Supplementary Note: Sequential single substitutions in a three-helix minibinder against a Bacillota acyltransferase

The target is an acyltransferase from Bacillota, and the sequence used may be only one domain of it. The binder is a minibinder of 66 residues. In this document, the structures and the effects on binding are all computational inferences, not observations.

Target sequence: MDWFRLKHTICLCMQSTGFKRADYIRKKKLFRHVGDHCMFMFRKLPLYGDLISIGNNVFFASNVSLVTHDVTHKMLNCYDPDLKLTEYIGCIDIGDNVFVGANTTILYNSRIPSNTIIGANSFVNKKLMDGGVYAGSPVRYICSMEEFLNKRKKYTLQVKRKKSQLSEATIDEAWKQFNALKEKNSGE

Starting design: MDPDEQEVKQISAELLRLATSDDNPATTKADQARHYARALQLLARLRELRRGGSKGARARIRRTYG

The two are predicted to dock like this:
Amino acid sequence: MDWFRLKHTICLCMQSTGFKRADYIRKKKLFRHVGDHCMFMFRKLPLYGDLISIGNNVFFASNVSLVTHDVTHKMLNCYDPDLKLTEYIGCIDIGDNVFVGANTTILYNSRIPSNTIIGANSFVNKKLMDGGVYAGSPVRYICSMEEFLNKRKKYTLQVKRKKSQLSEATIDEAWKQFNALKEKNSGE
Amino acid sequence: MDPDEQEVKQISAELLRLATSDDNPATTKADQARHYARALQLLARLRELRRGGSKGARARIRRTYG
Repeated sequence: MDWFRLKHTICLCMQSTGFKRADYIRKKKLFRHVGDHCMFMFRKLPLYGDLISIGNNVFFASNVSLVTHDVTHKMLNCYDPDLKLTEYIGCIDIGDNVFVGANTTILYNSRIPSNTIIGANSFVNKKLMDGGVYAGSPVRYICSMEEFLNKRKKYTLQVKRKKSQLSEATIDEAWKQFNALKEKNSGE
Repeated sequence: MDPDEQEVKQISAELLRLATSDDNPATTKADQARHYARALQLLARLRELRRGGSKGARARIRRTYG
């Protein structure tokens, strides 16, 4: 890792919140673009930040990876030295009002349009045409943002905390609601 | 405070000072090279401190089950 990437990774690790980490990247111009009100849980600066453009109100949960390149050329050039391939790089473009769930990988040459939710443990490997909810590896369309919002509005648990811990009443209500959920067959 | 924990905090503060040093417009490329070399030394020291903690944890586990 060169000094430029190392020093910014050190500074990024020292930011206390994901909001501060996103603001640090925006102010230091470490990506092509980062809009306002973003939250990034990652602490290691992605490689080739100039290939990454992110709009406003974008949230990356834990362990989201932005992959701008691959090094398969190193293996392929050993397999066939006459190939003399170079590193493959590509861009990542993310619109406004986007949430990306934990443990998701976003590959080069991907676009996540505005008003999109990506479920946890997903693989984004293409330019998505429309907003909405996607999940899976690779991602598939699940439902519209409107449908998701309508379902989400029905959730009524009021989260109460004592310092940074959930209150006992909140925990009990969460388990009560879990026990009321319908079981599903693998085909549903 | 545990002496190892105190050393980790001191190293972290020094790493931050080195990492922000380029914000000073008087910083030369020679300064940057020195900061980088020092940062690598401090990261190696942090790695050693983690190994010592891991060895201590393994020793306690053996006592409990041995």

The starting design sits against a surface made mostly of target helices, with Trp3, Leu6, Lys7, Ile10, Cys11 and Met14 on helices and Met1 on a loop. Lys28, also helical, lies at the edge. Two binder helices supply the modelled contacts. On helix 1, Leu15 packs against target Ile10, Leu16 against Cys11 and Met14, and Ala19 against Lys7 and Ile10. Asp22 packs on Lys7 and forms a salt bridge with it, while Asp23 forms a salt bridge with Lys28. On helix 2, Gln32, His35, Tyr36 and Ala39 all pack on Trp3. Tyr36 also touches Leu6 and uses its side chain to hydrogen-bond to the backbone of Met1, and Leu43 packs on Leu6. The surface is therefore largely hydrophobic, with lysines at its margin. This design is the first baseline. Each trial changes the current baseline, which is replaced only when a variant is predicted to be better.

Trial 1 makes the substitution His35 to Asn, on binder helix 2. Predicted affinity is about the same, and the baseline stays. His35 packs on target Trp3 in the baseline, but the model does not place the variant reliably, so the fate of that contact is unknown. Asparagine is smaller and lacks the aromatic ring, which suggests that the ring is not essential here.

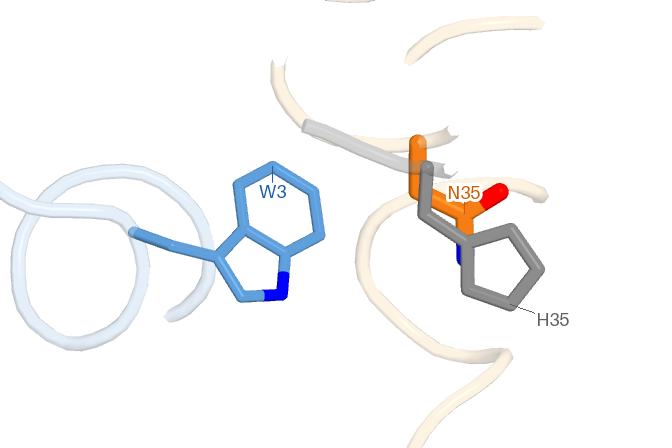
Close-up of His35 to Asn near target Trp3, with the old side chain in gray, the new one in orange and the target residue in blue. These views use one predicted model apiece and draw its polar contacts as dashes; the text counts only contacts that most of the models share.

Trial 2 makes the substitution Asp22 to Met, on helix 1. It is predicted to diminish binding, so the baseline is kept. Asp22 packs on target Lys7 and pairs with its charge. Methionine is uncharged and cannot form that salt bridge, which probably accounts for at least part of the loss, although the variant's own pose is uncertain.

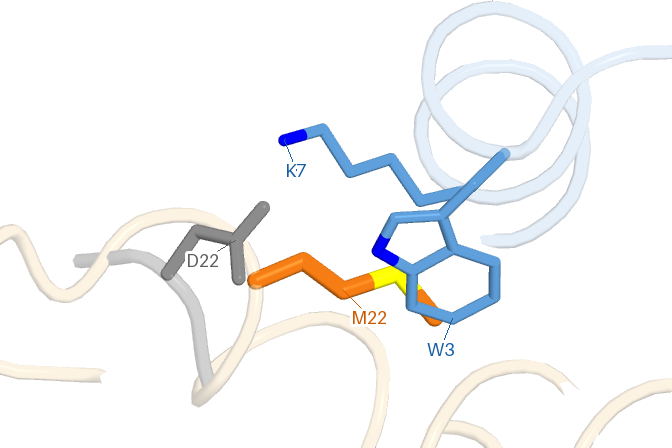
Close-up of Asp22 to Met, the variant laid onto the earlier design's pose, with target Trp3 and Lys7.

Trial 3 makes the substitution Gln10 to Arg, on helix 1. The model sees little difference in affinity, and the baseline does not change. Gln10 has no steady contact with the target, and no dependable placement is available for the arginine. A position away from the interface can plausibly accept a change from neutral to positive at little cost.

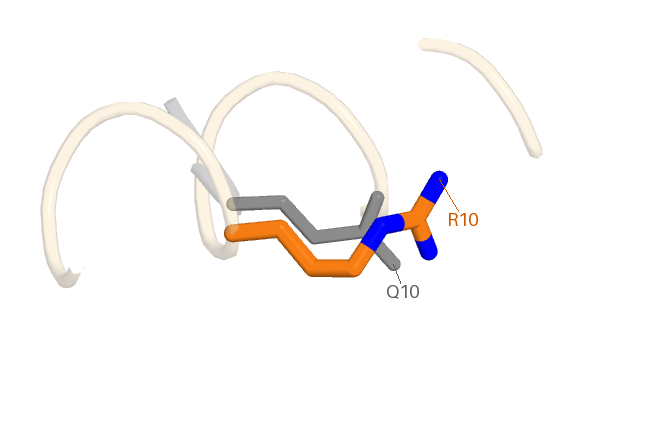
Close-up of Gln10 to Arg, with no target residue close enough to be drawn.

Trial 4 makes the substitution Ala19 to Glu, on helix 1. Predicted affinity is lower, and the baseline stands. Ala19 is a small residue packed against target Lys7 and Ile10. Glutamate could in principle attract the lysine, but it is larger and brings a charge close to the hydrophobic Ile10. Size is the likelier problem, though the variant's contacts are not resolved with confidence.

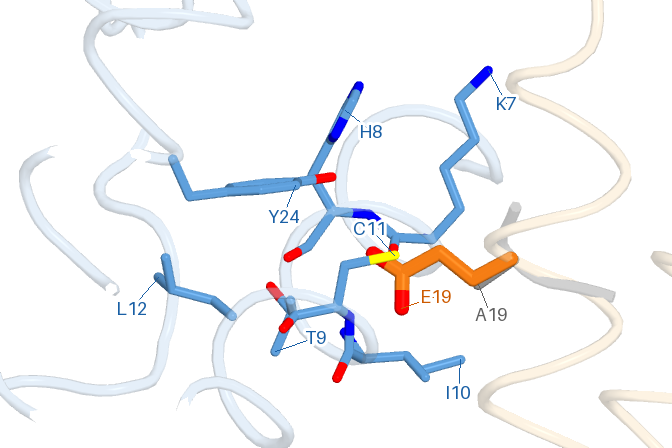
Close-up of Ala19 to Glu, the variant laid onto the earlier design's pose, with target residues including Lys7, Ile10 and Cys11.

Trial 5 makes the substitution Asp22 to Gln, returning to the position tested in trial 2. This too is predicted to diminish binding, and the baseline is retained. Glutamine is polar, unlike methionine, but it also lacks the negative charge that pairs with target Lys7. The shared result suggests that charge matters here, and that polarity alone does not replace it. Once again the variant's pose is not trustworthy.

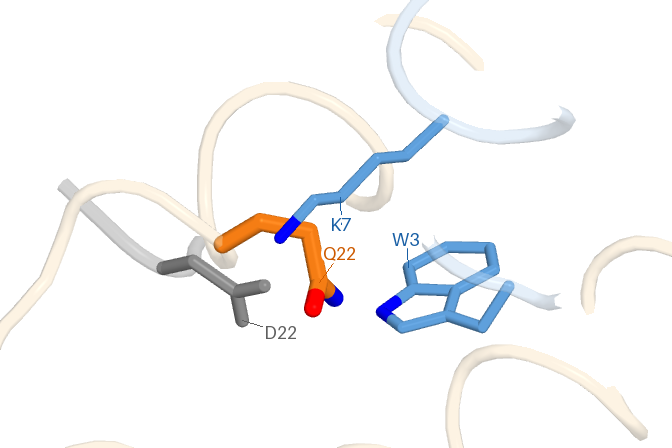
Close-up of Asp22 to Gln, the variant laid onto the earlier design's pose, with target Trp3 and Lys7.

Trial 6 makes the substitution Ala19 to Phe, at the position tested in trial 4. The model expects weaker binding, and the baseline carries on unchanged. Phenylalanine is hydrophobic, which might seem to suit target Ile10, yet it fares worse than alanine, as glutamate does. What the two replacements share is bulk, so the space beside Lys7 and Ile10 is probably tight. The new side chain's position remains unsettled.

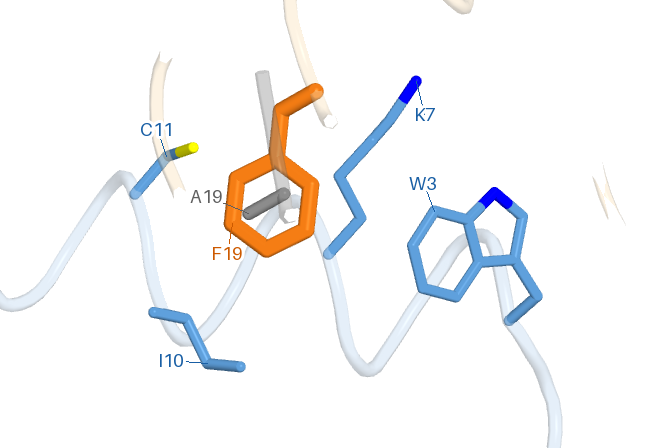
Close-up of Ala19 to Phe with target Trp3, Lys7, Ile10 and Cys11.

Trial 7 makes the substitution Tyr36 to Ile, on helix 2. Predicted affinity is lower, leaving the baseline in place. Tyr36 packs on target Trp3 and Leu6, and its side chain hydrogen-bonds to the backbone of Met1. Isoleucine keeps hydrophobic character but loses both the aromatic ring and the hydroxyl. Either loss could be responsible, and this trial cannot separate them; nor does the model give a firm pose.

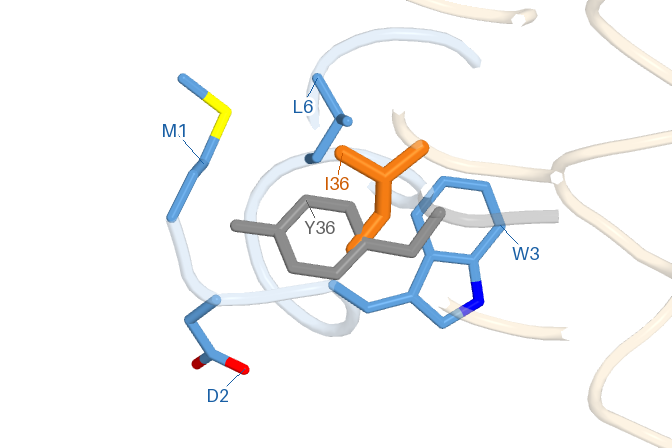
Close-up of Tyr36 to Ile with target Met1, Asp2, Trp3 and Leu6.

Trial 8 makes the substitution Leu15 to Val, on helix 1. The prediction is roughly level with the baseline, which is not replaced. Leu15 packs on target Ile10; in the variant, Val15 packs on Leu6, Thr9 and Ile10, but the binder as a whole adopts a different pose. Both side chains are hydrophobic, which may be why either is tolerated. Because the pose moves, the extra contacts cannot be read as a simple local gain.

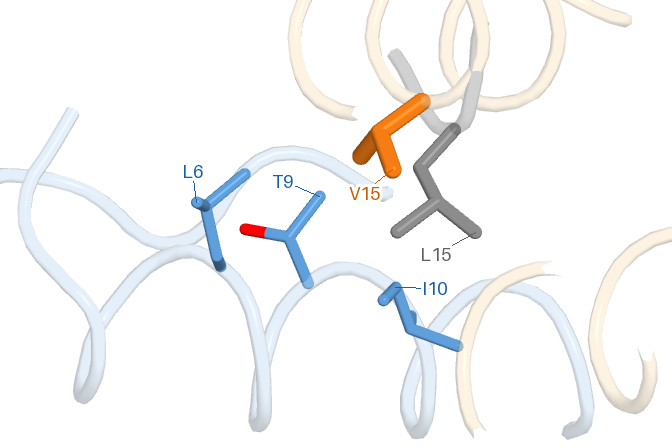
Close-up of Leu15 to Val, the old binder laid onto the new pose, with target Leu6, Thr9 and Ile10.

Trial 9 makes the substitution Leu18 to Met, on helix 1. It is predicted to diminish binding, and the baseline remains. Leu18 has only a marginal contact with target Trp3, and methionine is also hydrophobic and similar in size. The contacts do not explain the drop, and the variant's placement is too uncertain to help.

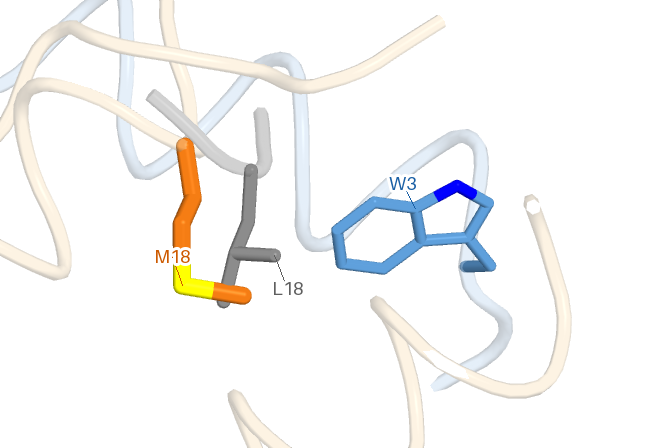
Close-up of Leu18 to Met, the variant laid onto the earlier design's pose, with target Trp3.

Trial 10 makes the substitution Ala39 to Tyr, on helix 2. The computed affinity falls, so the baseline persists. Ala39 packs closely on target Trp3. Tyrosine could offer another aromatic surface, but it is much larger than alanine, and crowding is a reasonable inference. No reliable pose is available to confirm it.

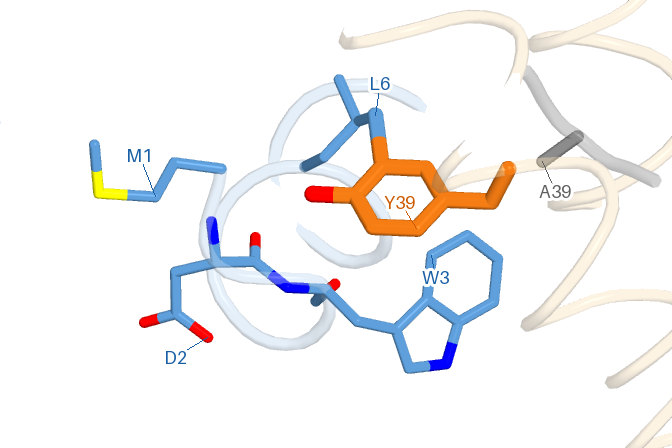
Close-up of Ala39 to Tyr with target Met1, Asp2, Trp3 and Leu6.

Trial 11 makes the substitution Tyr36 to Phe, at the position tested in trial 7. Predicted affinity is about the same, and the baseline is not displaced. Phenylalanine keeps the ring but has no hydroxyl, so it cannot make the side-chain hydrogen bond to the backbone of target Met1. Set beside the isoleucine result, this suggests that the aromatic ring contributes more than the hydrogen bond, though the variant's pose is not secure.

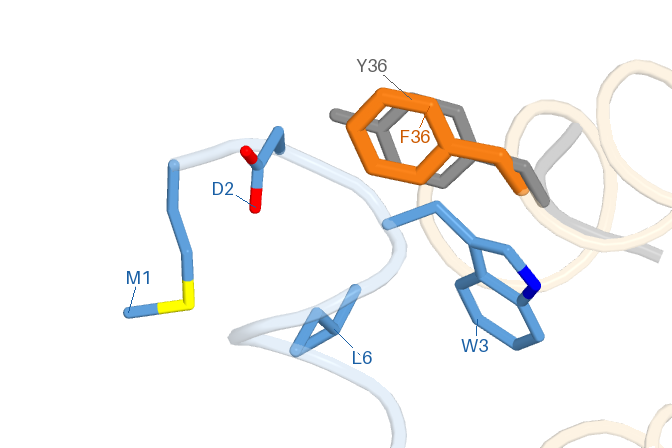
Close-up of Tyr36 to Phe with target Met1, Asp2, Trp3 and Leu6.

Trial 12 makes the substitution Ser12 to Asn, on helix 1. It is predicted to boost binding by a large margin, and the variant becomes the new baseline. Ser12 only grazes target Met14, whereas Asn12 packs on it, as a longer side chain plausibly can. Contacts also appear on helix 3: the Arg63 backbone hydrogen-bonds to target Arg43, Thr64 packs on Met14 and Tyr65 packs on Cys13. How much of the gain comes from Asn12 itself is unclear.

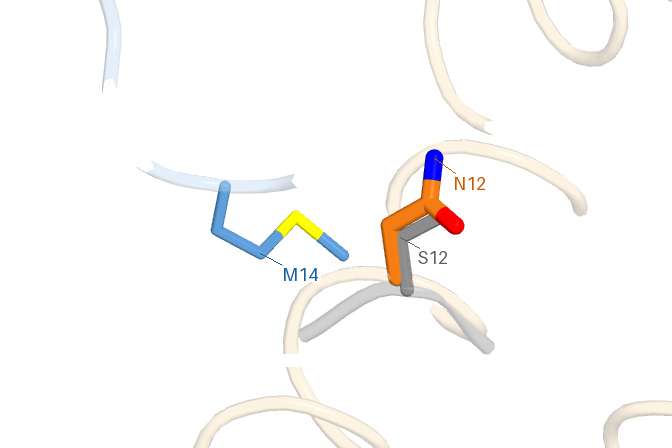
Close-up of Ser12 to Asn with target Met14.

Trial 13 makes the substitution Leu46 to Val, on helix 2 of the new baseline. Predicted affinity is far lower, and the Asn12 design remains the baseline. Leu46 has no steady contact with the target, so lost contact at this position cannot explain the result. Valine is smaller, and the binder's own packing may suffer, but no confident pose supports or refutes that.

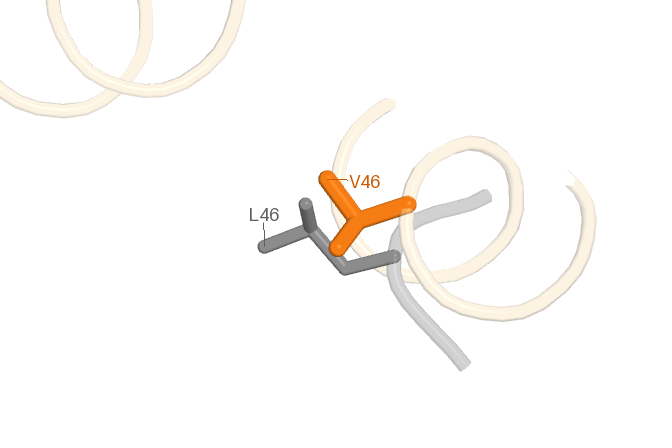
Close-up of Leu46 to Val in the Asn12 design, with no target residue close enough to be drawn.

Trial 14 makes the substitution Arg47 to Ala, on helix 2. Predicted affinity is far higher, and the design with both Asn12 and Ala47 becomes the baseline. Neither Arg47 nor Ala47 steadily touches the target. The new contacts lie elsewhere: Tyr36 packs on target Asp2, Thr64 packs on Cys13, and the Thr64 backbone hydrogen-bonds to Arg43. The effect therefore seems indirect, and the contacts do not show how removing a large, charged side chain produces it.

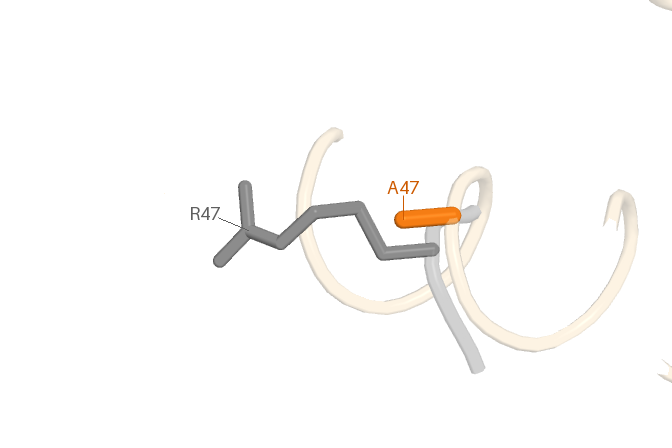
Close-up of Arg47 to Ala, with no target residue close enough to be drawn.

Trial 15 makes the substitution Leu46 to Val again, now in the baseline with Asn12 and Ala47. As in trial 13, it is predicted to diminish binding greatly, and the baseline holds. Position 46 still makes no steady target contact, but helix 3 loses the packing of Thr64 on target Cys13 and Met14 and of Tyr65 on Cys13. The smaller side chain may disturb the binder internally, with consequences at the interface.

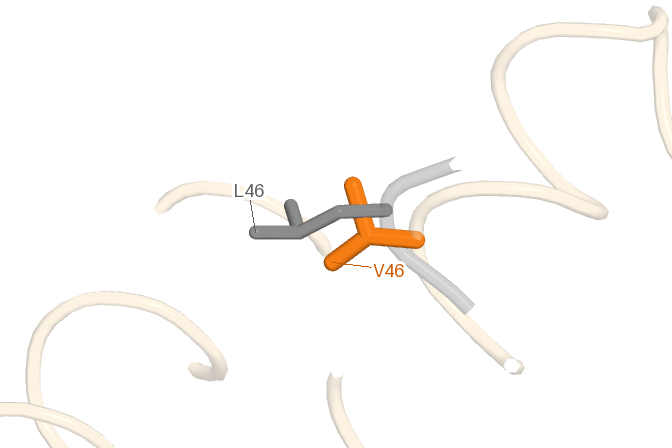
Close-up of Leu46 to Val in the design with Asn12 and Ala47, with no target residue close enough to be drawn.

Trial 16 makes the substitution Lys55 to Pro, on helix 3. The predicted affinity barely differs, and the baseline is unchanged. Neither residue contacts the target steadily. A hydrogen bond between Asp22 and target Trp3, present in the baseline, disappears, which hints that this bond adds little to the prediction.

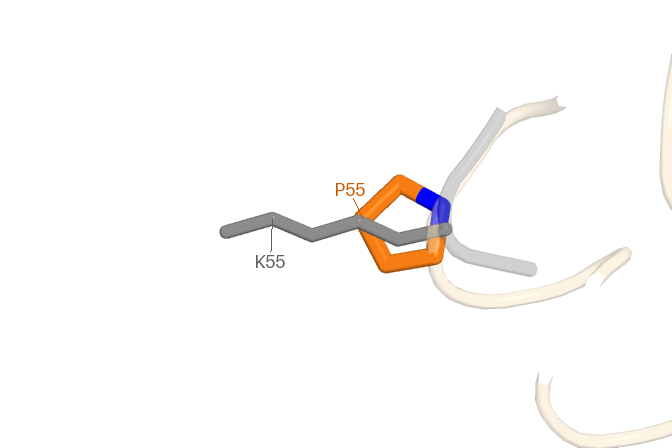
Close-up of Lys55 to Pro, with no target residue close enough to be drawn.

The best design overall is the starting sequence with Ser12 to Asn and Arg47 to Ala, and its predicted affinity is far higher than that of the start.

Final design: MDPDEQEVKQINAELLRLATSDDNPATTKADQARHYARALQLLARLAELRRGGSKGARARIRRTYG

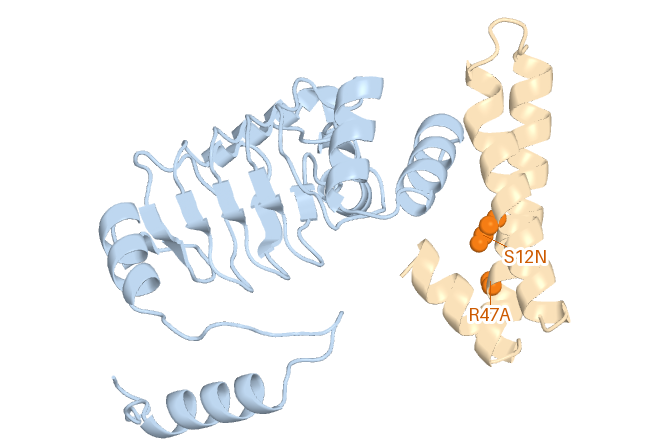
The whole final complex, with the target in pale blue, the binder in pale orange and the side chains that differ from the start as orange spheres.

The predictions favor a binder that covers the target's hydrophobic helical surface and also reaches Cys13, Met14 and Arg43 with its third helix. Position 36 calls for an aromatic side chain against Trp3 and Leu6: phenylalanine does about as well as tyrosine, while isoleucine does worse. Position 22 favors a negative charge facing Lys7, since both uncharged replacements lower the prediction. Positions 19 and 39 favor alanine; larger residues are best avoided there, although only tyrosine was tried at 39. Position 15 accepts leucine or valine, and position 35 tolerates asparagine in place of histidine. At position 12, asparagine is favored over serine, with packing on Met14 as a likely but unproven part of the reason. Contact with the target is not the only guide. Leucine is strongly preferred to valine at position 46 in both backgrounds, and alanine to arginine at 47, though neither position touches the target steadily. Leucine is also preferred to methionine at 18, for reasons the contacts leave open.